# Mutations at the interface of a nanobody and a DUF6894 protein

A lone phenylalanine stood out in the site, on a strand of the target, a DUF6894 domain-containing protein from the Rhizobium/Agrobacterium group. The site also took in an aspartate-bearing loop and one face of a helix.

Target sequence: MQTYFLHLNFLREYVVDTDGVELPDLEAAKIEARETIRELAAEYIKMGKPLTLWSIRICDADDRLLAEVASAEALHEVIAPVFNGPRGPDSHV

Starting nanobody (VHH): EVQLVESGGGVVQPGRSLRLSCAASGFTFSDKSMHWVRQAPGKGLEWIGNINTKGRTKYNPSLKSLVTISRDDSTNTLYLQMNSLRAEDTAIYYCARGQRYASEIDFGIFIDSWGKGTLVTVSS

Predicted structure:
């Protein structure tokens, strides 16, 4: 178990995670970051507001960057089918 | 049932201090970050600040020198101390329960429960 700090990198604000979260390893922290992005995206969708969260930056207690999880990656796997449905970018196939 | 009940509002003269309280019930108070938000007449919501589960605070930079947020986990009570009150501090003051993150721009996405509010009127 190690404390990871999952900072929210918004277009107009960097929201610092002062509490952190106890997780077994960096892979667990990346999973937590993807889940956090999806949860936040759901709130923005409910409000009808644009989501400007670019990424979550995963740091250790010394503020060293361990990984960065892009919102586009986390959301693409759940939203892309809607945008790439029957008339996706390459619909001739 | 989550309940947040603010008290301590009323009419107060400019330059005076006022302490607001928020009684929390229906959840484990010590496990939640708590926020204060205000709304002046004819204006939008303005985030005042938050206090996390470890007692760390973050404040709206424009209000930082005027306010102090504290909590007493033994009585499930959140406090807002306001000093040197001015007419522009007239507002409804809301207690709110939220996530550990504090945002001054999009603070509402981190808030999951709201109190009814208490009115503070700063008037001579």
């Amino acid at each position: 178990m190690q404390t990871y700090f999952l900072h929210l990198n918004f277009l107009r604000e960097y929201v610092v995670d002062t509490d952190g979260v106890e997780l077994p390893d960096l892979e667990a922290a990346k999973i937590e970051a993807r889940e956090t992005i999806r949860e936040l995206a759901a709130e923005y969708i409910k409000m009808g507001k644009p989501l400007t969260l670019w990424s979550i930056r995963i740091c250790d207690a010394d503020d060293r960057l361990l990984a960065e999880v892009a919102s586009a990656e986390a959301l693409h796997e759940v939203i892309a089918p809607v945008f790439n449905g029957p008339r996706g970018p390459d619909s001739h196939v | 049932e989550v309940q947040l009940v603010e008290s301590g509002g009323g009419v107060v003269q400019p330059g005076r201090s006022l302490r607001l309280s928020c009684a929390a019930s229906g959840f484990t108070f010590s496990d939640k970050s708590m926020h204060w938000v205000r709304q002046a007449p004819g204006k939008g919501l303005e985030w005042i600040g938050n206090i996390n589960t470890k007692g760390r605070t973050k404040y709206n930079p424009s209000l930082k020198s005027l306010v102090t947020i504290s909590r007493d986990d033994s009585t499930n009570t959140l406090y807002l101390q306001m000093n040197s009150l001015r007419a522009e501090d007239t507002a409804i003051y809301y207690c709110a329960r939220g996530q550990r993150y504090a945002s001054e721009i999009d603070f509402g996405i981190f808030i999951d429960s709201w109190g009814k509010g208490t009115l503070v009127t700063v008037s001579s």

All structures and effects on binding were computed, and are plausible estimates rather than measurements. Each mutant was built on and compared with the best design up to that point, called the reference. Numbering is sequential along each chain.

## p.Asn52Lys and p.Lys58His

The pair p.Asn52Lys and p.Lys58His was notable for a large predicted loss of binding. In the binder's CDR2, Asn52 had rested against target Asp19 and hydrogen-bonded to it, while Lys58 had formed a salt bridge with target Glu13. The mutant could not be placed reliably. A mostly neutral histidine would probably weaken the salt bridge, and lysine may have been too long for position 52, but the two effects were not separated.

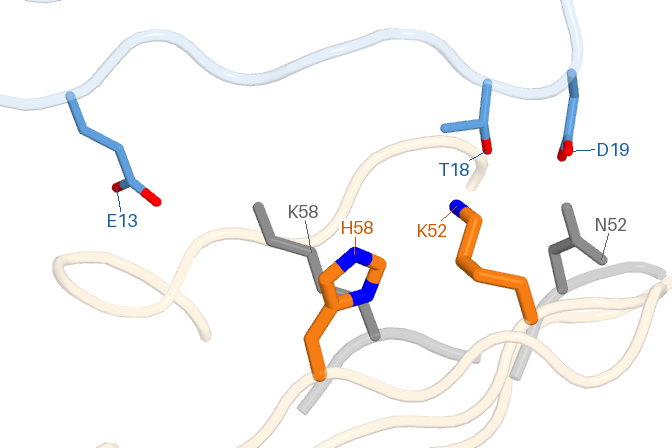
Binder p.Asn52Lys and p.Lys58His, with old side chains in gray and new ones in orange, near target Glu13, Thr18 and Asp19 in blue. Here and below, any dashes link polar atoms that lie close in one sampled model; some don't hold up in repeat predictions, and the text doesn't count them.

## p.Phe110His

If tested, p.Phe110His would be expected to fall far behind the reference. Phe110, in the binder's CDR3, had lain against target Leu8 on a strand and Leu40 on the helix, and no dependable binding mode emerged for the mutant. Histidine retained a ring, but its polar nitrogens were presumably a poor match for the leucines.

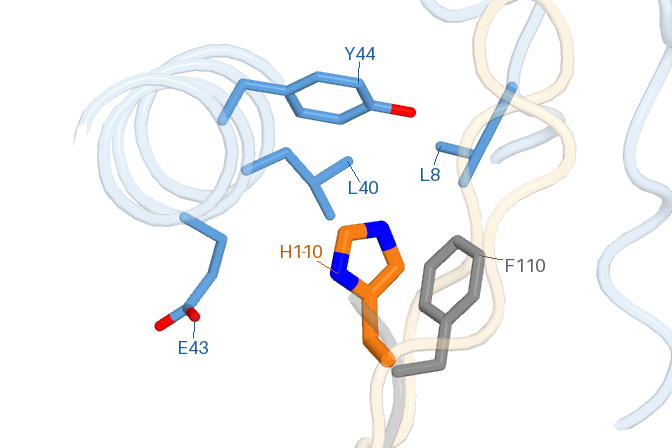
Binder p.Phe110His, overlaid on the reference pose, with target Leu8, Leu40 and Tyr44.

## p.Ile105Ser and p.Phe110Met

For p.Ile105Ser with p.Phe110Met, the prediction was severe impairment. In CDR3, Ile105 had contacted target Arg12 and Glu13, and Phe110 target Leu8 and Leu40. The mutant's position on the target was uncertain. Serine removed nonpolar surface and methionine exchanged a rigid ring for a flexible chain, so either could have been responsible.

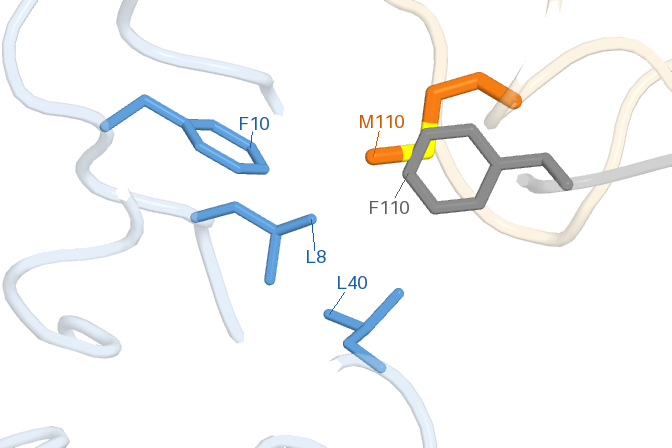
Binder p.Phe110Met beside target Leu8, Phe10 and Leu40.

## p.Asn52Gly and p.Arg56Asn

The combination of p.Asn52Gly and p.Arg56Asn merited attention because it improved predicted binding. Gly52 lost the hydrogen bond to target Asp19 and only grazed it, but binder Thr53 now settled against that aspartate. Asn56 lay against target Thr18, which the arginine had scarcely reached. Smaller side chains may have let CDR2 fit this loop more closely, although neither mutation could be credited alone. Both were carried forward.

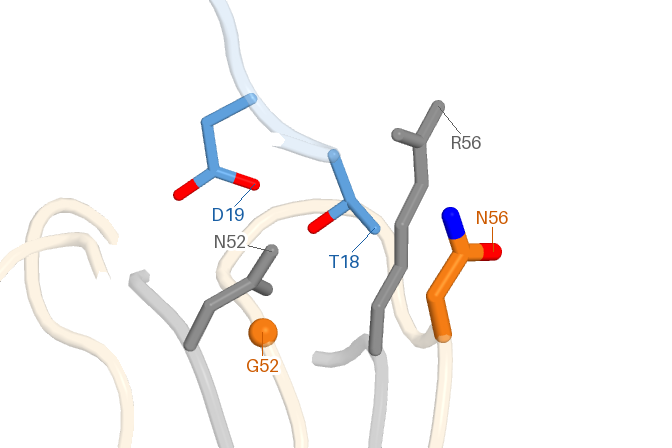
Binder p.Asn52Gly and p.Arg56Asn beside target Thr18 and Asp19.

## p.Ile109Lys

In a test, p.Ile109Lys would be expected to trail the reference badly. Ile109 of CDR3 had leaned on Tyr44 and Met47 of the target helix, and the mutant gave no trustworthy complex. The likely cause was the cost of drawing a charged group out of water onto a largely nonpolar surface.

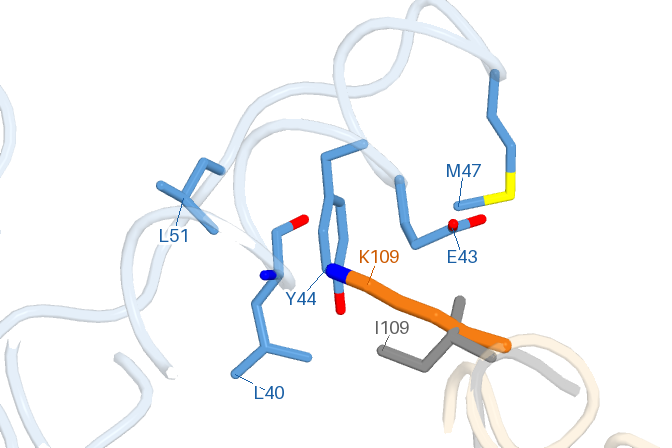
Binder p.Ile109Lys, overlaid on the reference pose, with target Leu40, Tyr44 and Met47.

## p.Tyr101Ser

The forecast for p.Tyr101Ser was a large impairment. Tyr101 of CDR3 had spread across target Leu8, Val15 and Asp17 and hydrogen-bonded to the backbone of target Leu6. The mutant could not be positioned with confidence. Serine kept a hydroxyl, but was probably too short to reach that backbone or cover the same surface.

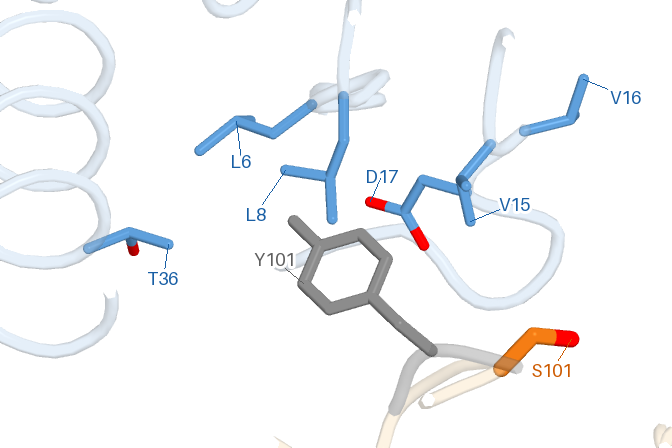
Binder p.Tyr101Ser among target Leu6, Leu8, Val15 and Asp17.

## p.Tyr101Arg

The mutation p.Tyr101Arg was of interest because it sharply reduced modelled binding. Arginine might in principle have paired with target Asp17, yet no reliable arrangement replaced the tyrosine's packing and backbone hydrogen bond. Together with the serine result, this suggested that neither length nor a hydroxyl sufficed, and that the position suited an aromatic ring with a polar tip.

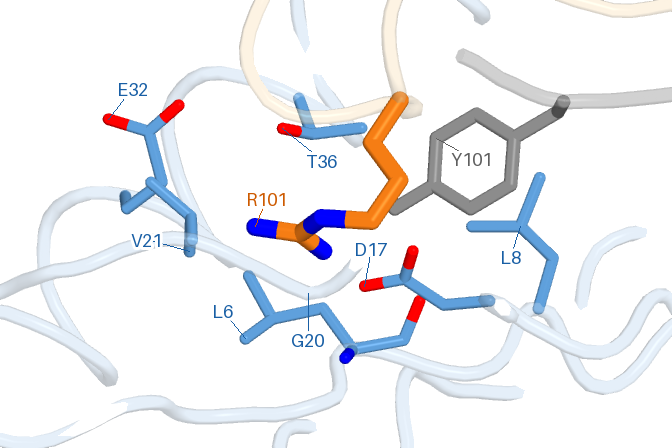
Binder p.Tyr101Arg, overlaid on the reference pose, with target Leu6, Leu8 and Asp17.

## p.Arg100Lys

If assayed, p.Arg100Lys would be expected to finish behind the reference. Arg100 of CDR3 had formed a salt bridge with target Asp17 while lying against both Asp17 and Val21. Lysine kept the bridge but lost the packing, and binder Thr53 came away from target Asp19. Charge was apparently only part of the arginine's contribution, with its broad guanidinium group supplying useful surface as well.

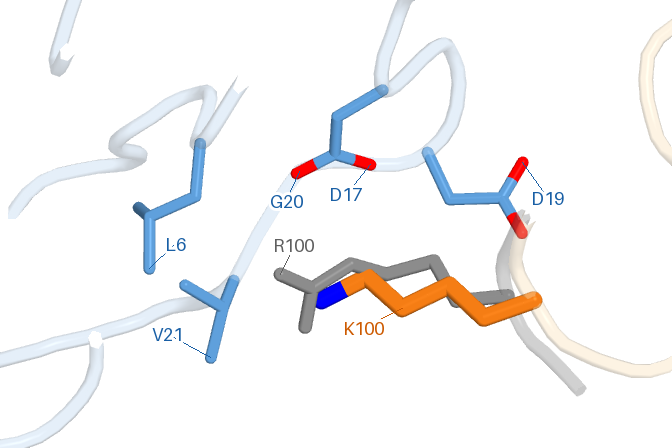
Binder p.Arg100Lys beside target Asp17, Asp19 and Val21.

## p.Gln99Leu and p.Gly108Leu

For p.Gln99Leu with p.Gly108Leu, the computed verdict was a probable improvement. Neither CDR3 position had held a consistent contact. Leu99 now met target Leu40, while Leu108 still lacked a stable partner.

The binder also shifted. Its Lys58 gained a salt bridge with target Asp19, and its Ile109 reached target Phe10 and Leu40. In exchange, binder Thr53 and Asn56 left target Asp19 and Thr18, respectively, and binder Lys54 lost a hydrogen bond to the Asp19 backbone. Wider nonpolar contact plausibly outweighed these losses, though each leucine's share was unknown. Both entered the reference.

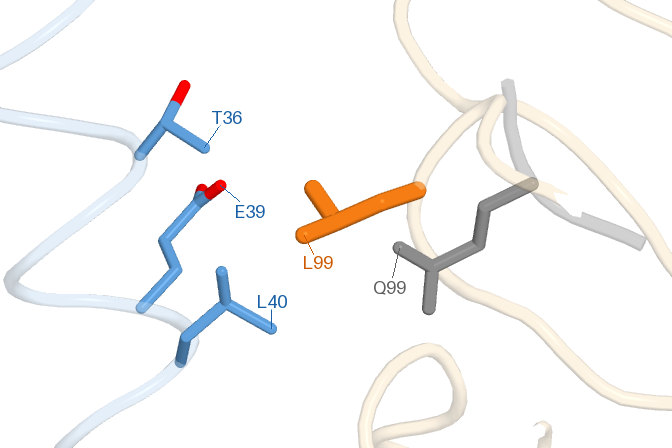
Binder p.Gln99Leu facing target Thr36, Glu39 and Leu40.

## p.Ile109Lys with Leu99 and Leu108 present

On this background, p.Ile109Lys was noteworthy for greatly weakening predicted binding. Isoleucine had touched target Phe10, Leu40 and Tyr44, whereas lysine found no lasting partner and the binder moved. Binder Ser33, Asn56 and Arg100 gained hydrogen bonds to target Thr18. These apparently did not repay the loss of the isoleucine's packing, the Lys58 bridge to target Asp19, the Leu99 contact with target Leu40 and the Tyr101 bond to target Leu6.

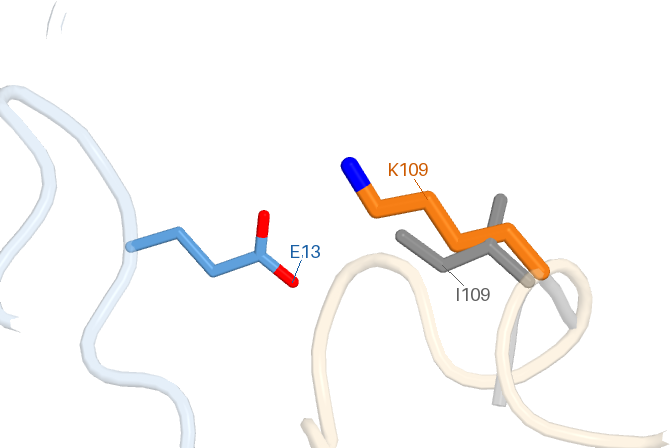
Binder p.Ile109Lys, with the reference binder overlaid on the new pose, near target Glu13.

## p.Phe110Leu

If tested, p.Phe110Leu would be expected to come out ahead of the reference. Leucine only brushed target Leu8 and Leu40, against which the phenylalanine had packed, while binder Asn56 gained a hydrogen bond to target Asp19. The local contacts did not explain the gain, although a smaller nonpolar residue may have eased the fit elsewhere. The mutation was retained.

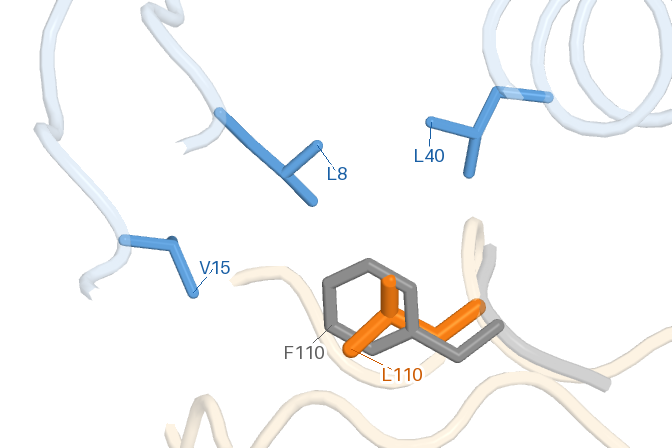
Binder p.Phe110Leu near target Leu8, Val15 and Leu40.

## p.Ile109Lys with Leu110 present

The outlook for p.Ile109Lys beside Leu110 was a large predicted impairment. Isoleucine had covered target Leu40, Tyr44 and Met47. Lysine instead lay along target Phe10 and Glu13, forming a salt bridge with Glu13 and a backbone hydrogen bond to Tyr44. Binder Leu110 gained contact with target Phe10 and binder Asp106 escaped the like charge of target Glu13, but Lys58 lost its bridge to target Asp19. Even with a charge partner, lysine seemed unable to make up for nonpolar packing on the helix.

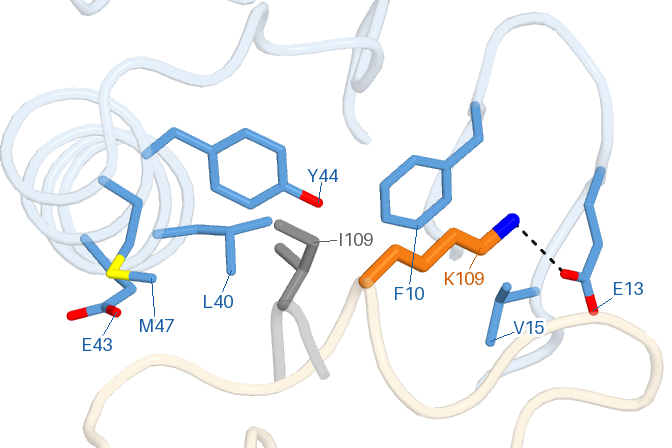
Binder p.Ile109Lys among target Phe10, Glu13, Leu40, Tyr44 and Met47.

## p.Ile109Val

The mutation p.Ile109Val deserved notice because it strengthened modelled binding. Valine preserved the isoleucine's contacts with target Leu40, Tyr44 and Met47 and added target Phe10. One carbon smaller, yet still branched and nonpolar, it may have fitted more neatly between strand and helix. This mutant became the reference.

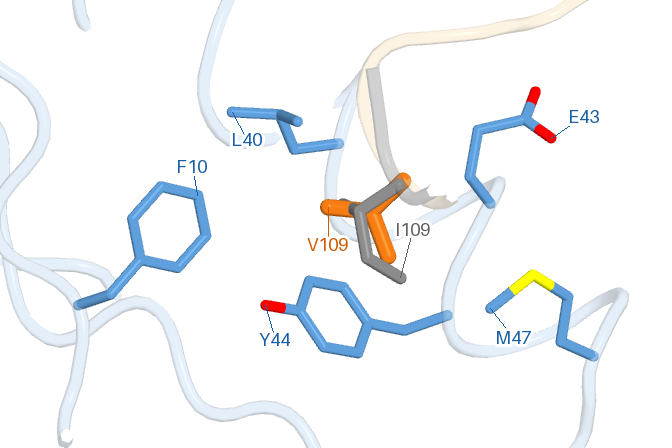
Binder p.Ile109Val among target Phe10, Leu40, Tyr44 and Met47.

## p.Ile105Glu

In an assay, p.Ile105Glu would be expected to rank below the reference. Ile105 had rested against target Glu13, and the mutation replaced that contact with a close approach of negative charges. Binder Asp106 also lost its contact with target Phe10. Repulsion was the simplest interpretation, perhaps compounded by the loss of nonpolar surface.

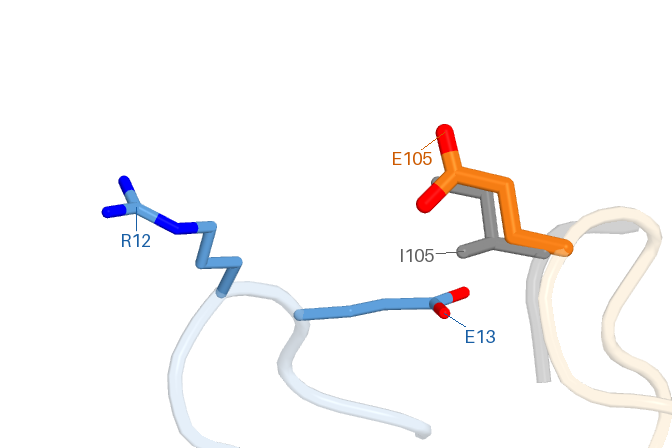
Binder p.Ile105Glu beside target Arg12 and Glu13.

## p.Asn56Glu and p.Ser103Gly

For p.Asn56Glu with p.Ser103Gly, the prediction was a heavy loss of binding. Asn56 in CDR2 had hydrogen-bonded to target Asp19, and Ser103 in CDR3 to target Glu13. No convincing complex was obtained. Glutamate could have repelled the aspartate, while glycine removed a hydroxyl and may have loosened CDR3, but their separate costs were unresolved.

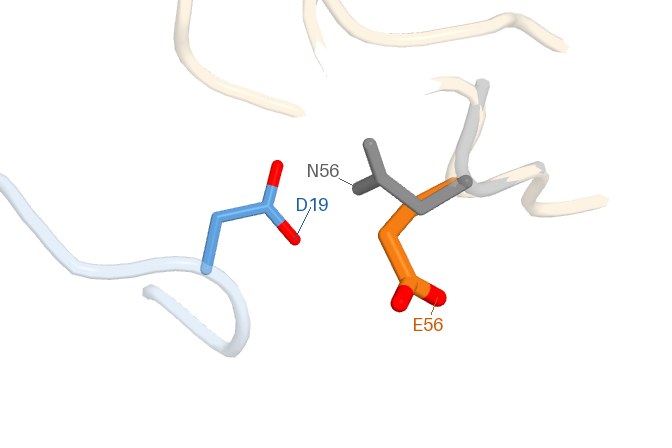
Binder p.Asn56Glu, overlaid on the reference pose, with target Asp19.

## p.Leu99Tyr and p.Arg100Asn

The pair p.Leu99Tyr and p.Arg100Asn was instructive because predicted binding fell steeply. Leu99 had touched target Leu40, and Arg100 had bridged to target Asp17 while lying against Asp19. The mutant's placement was unreliable. Tyrosine may have crowded the helix, and the short, neutral asparagine could not form a salt bridge, so either or both could have mattered.

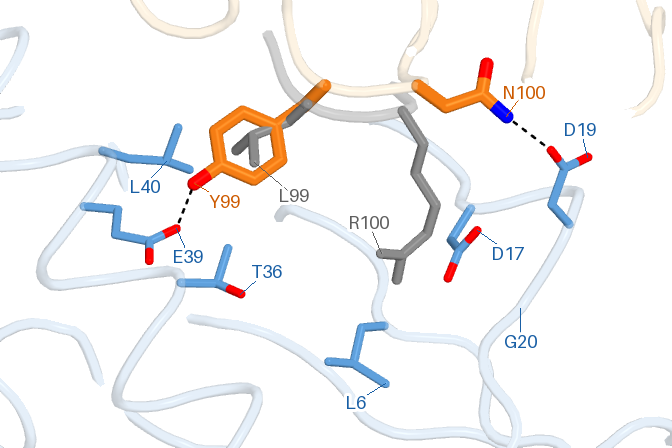
Binder p.Leu99Tyr and p.Arg100Asn near target Asp17, Asp19 and Leu40.

## p.Lys58Leu and p.Val109Phe

If tested together, p.Lys58Leu and p.Val109Phe would be expected to lag far behind the reference. Lys58 had paired with target Asp19, and Val109 had nestled among target Phe10, Leu40, Tyr44 and Met47. No well-defined binding mode remained. The lost charge and an oversized ring were both credible causes, and neither was examined alone.

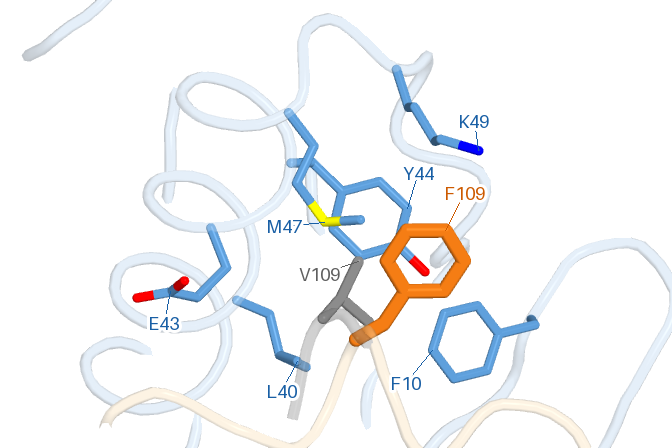
Binder p.Val109Phe among target Phe10, Leu40, Tyr44 and Met47.

## p.Arg100Met and p.Leu110Val

The computed verdict on p.Arg100Met with p.Leu110Val was severe impairment. Arg100 had engaged target Asp17 and Asp19, whereas Leu110 had only skimmed target Leu8 and Leu40. The mutant could not be placed with any certainty. Loss of the Asp17 salt bridge was a likely contributor, although a cost from the shorter valine could not be excluded.

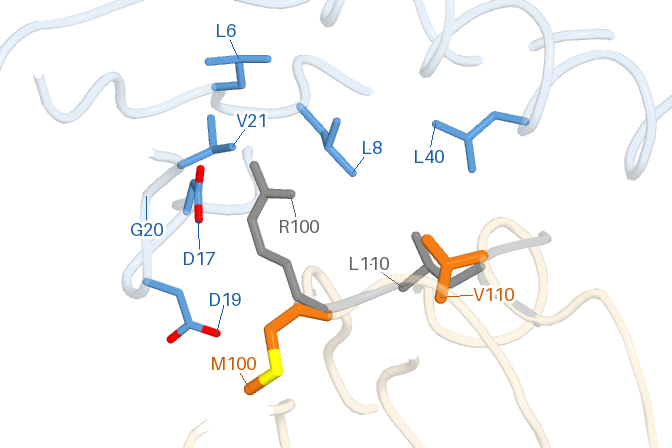
Binder p.Arg100Met and p.Leu110Val, overlaid on the reference pose, with target Leu8, Asp17, Asp19 and Leu40.

## The resulting design

The best design combined p.Asn52Gly, p.Arg56Asn, p.Gln99Leu, p.Gly108Leu, p.Ile109Val and p.Phe110Leu. It was predicted to bind far better than the starting nanobody, and its interface was modelled with confidence.

Final sequence: EVQLVESGGGVVQPGRSLRLSCAASGFTFSDKSMHWVRQAPGKGLEWIGNIGTKGNTKYNPSLKSLVTISRDDSTNTLYLQMNSLRAEDTAIYYCARGLRYASEIDFLVLIDSWGKGTLVTVSS

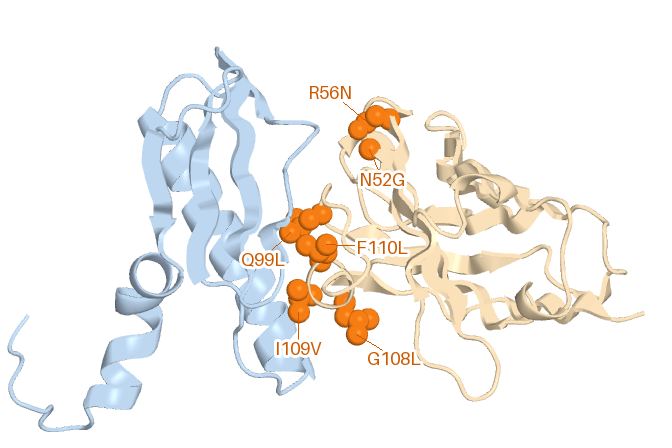
The final complex, with the target in pale blue, the binder in pale orange and side chains that differ from the start as orange spheres.

## What the predictions favored

Against the target's Phe10, Leu40, Tyr44 and Met47, the predictions favored aliphatic CDR3 side chains of modest size. Binder Val109 spanned this patch, with Leu99 on target Leu40 and, in the final complex, Leu108 on target Met47. Leucine was also preferred to phenylalanine at binder position 110, despite its light contact. Along the target's strands, binder Tyr101 supplied both ring packing and a hydrogen bond to the Leu6 backbone.

The acidic part of the target was best met by positive charges and neutral hydrogen-bond donors: binder Arg100 at Asp17, Lys58 and Asn56 at Asp19, and Ser103 at Glu13, with the nonpolar Ile105 alongside. Support was firmest at binder positions 100, 101, 105, 109 and 110, which were mutated singly. The preferences for Gly52, Asn56, Lys58, Leu99, Ser103 and Leu108 rested on paired mutations.

In the binder, the predictions argued against lysine at 109, histidine at 110, glutamate at 105, serine or arginine at 101, and even the conservative exchange of Arg100 for lysine.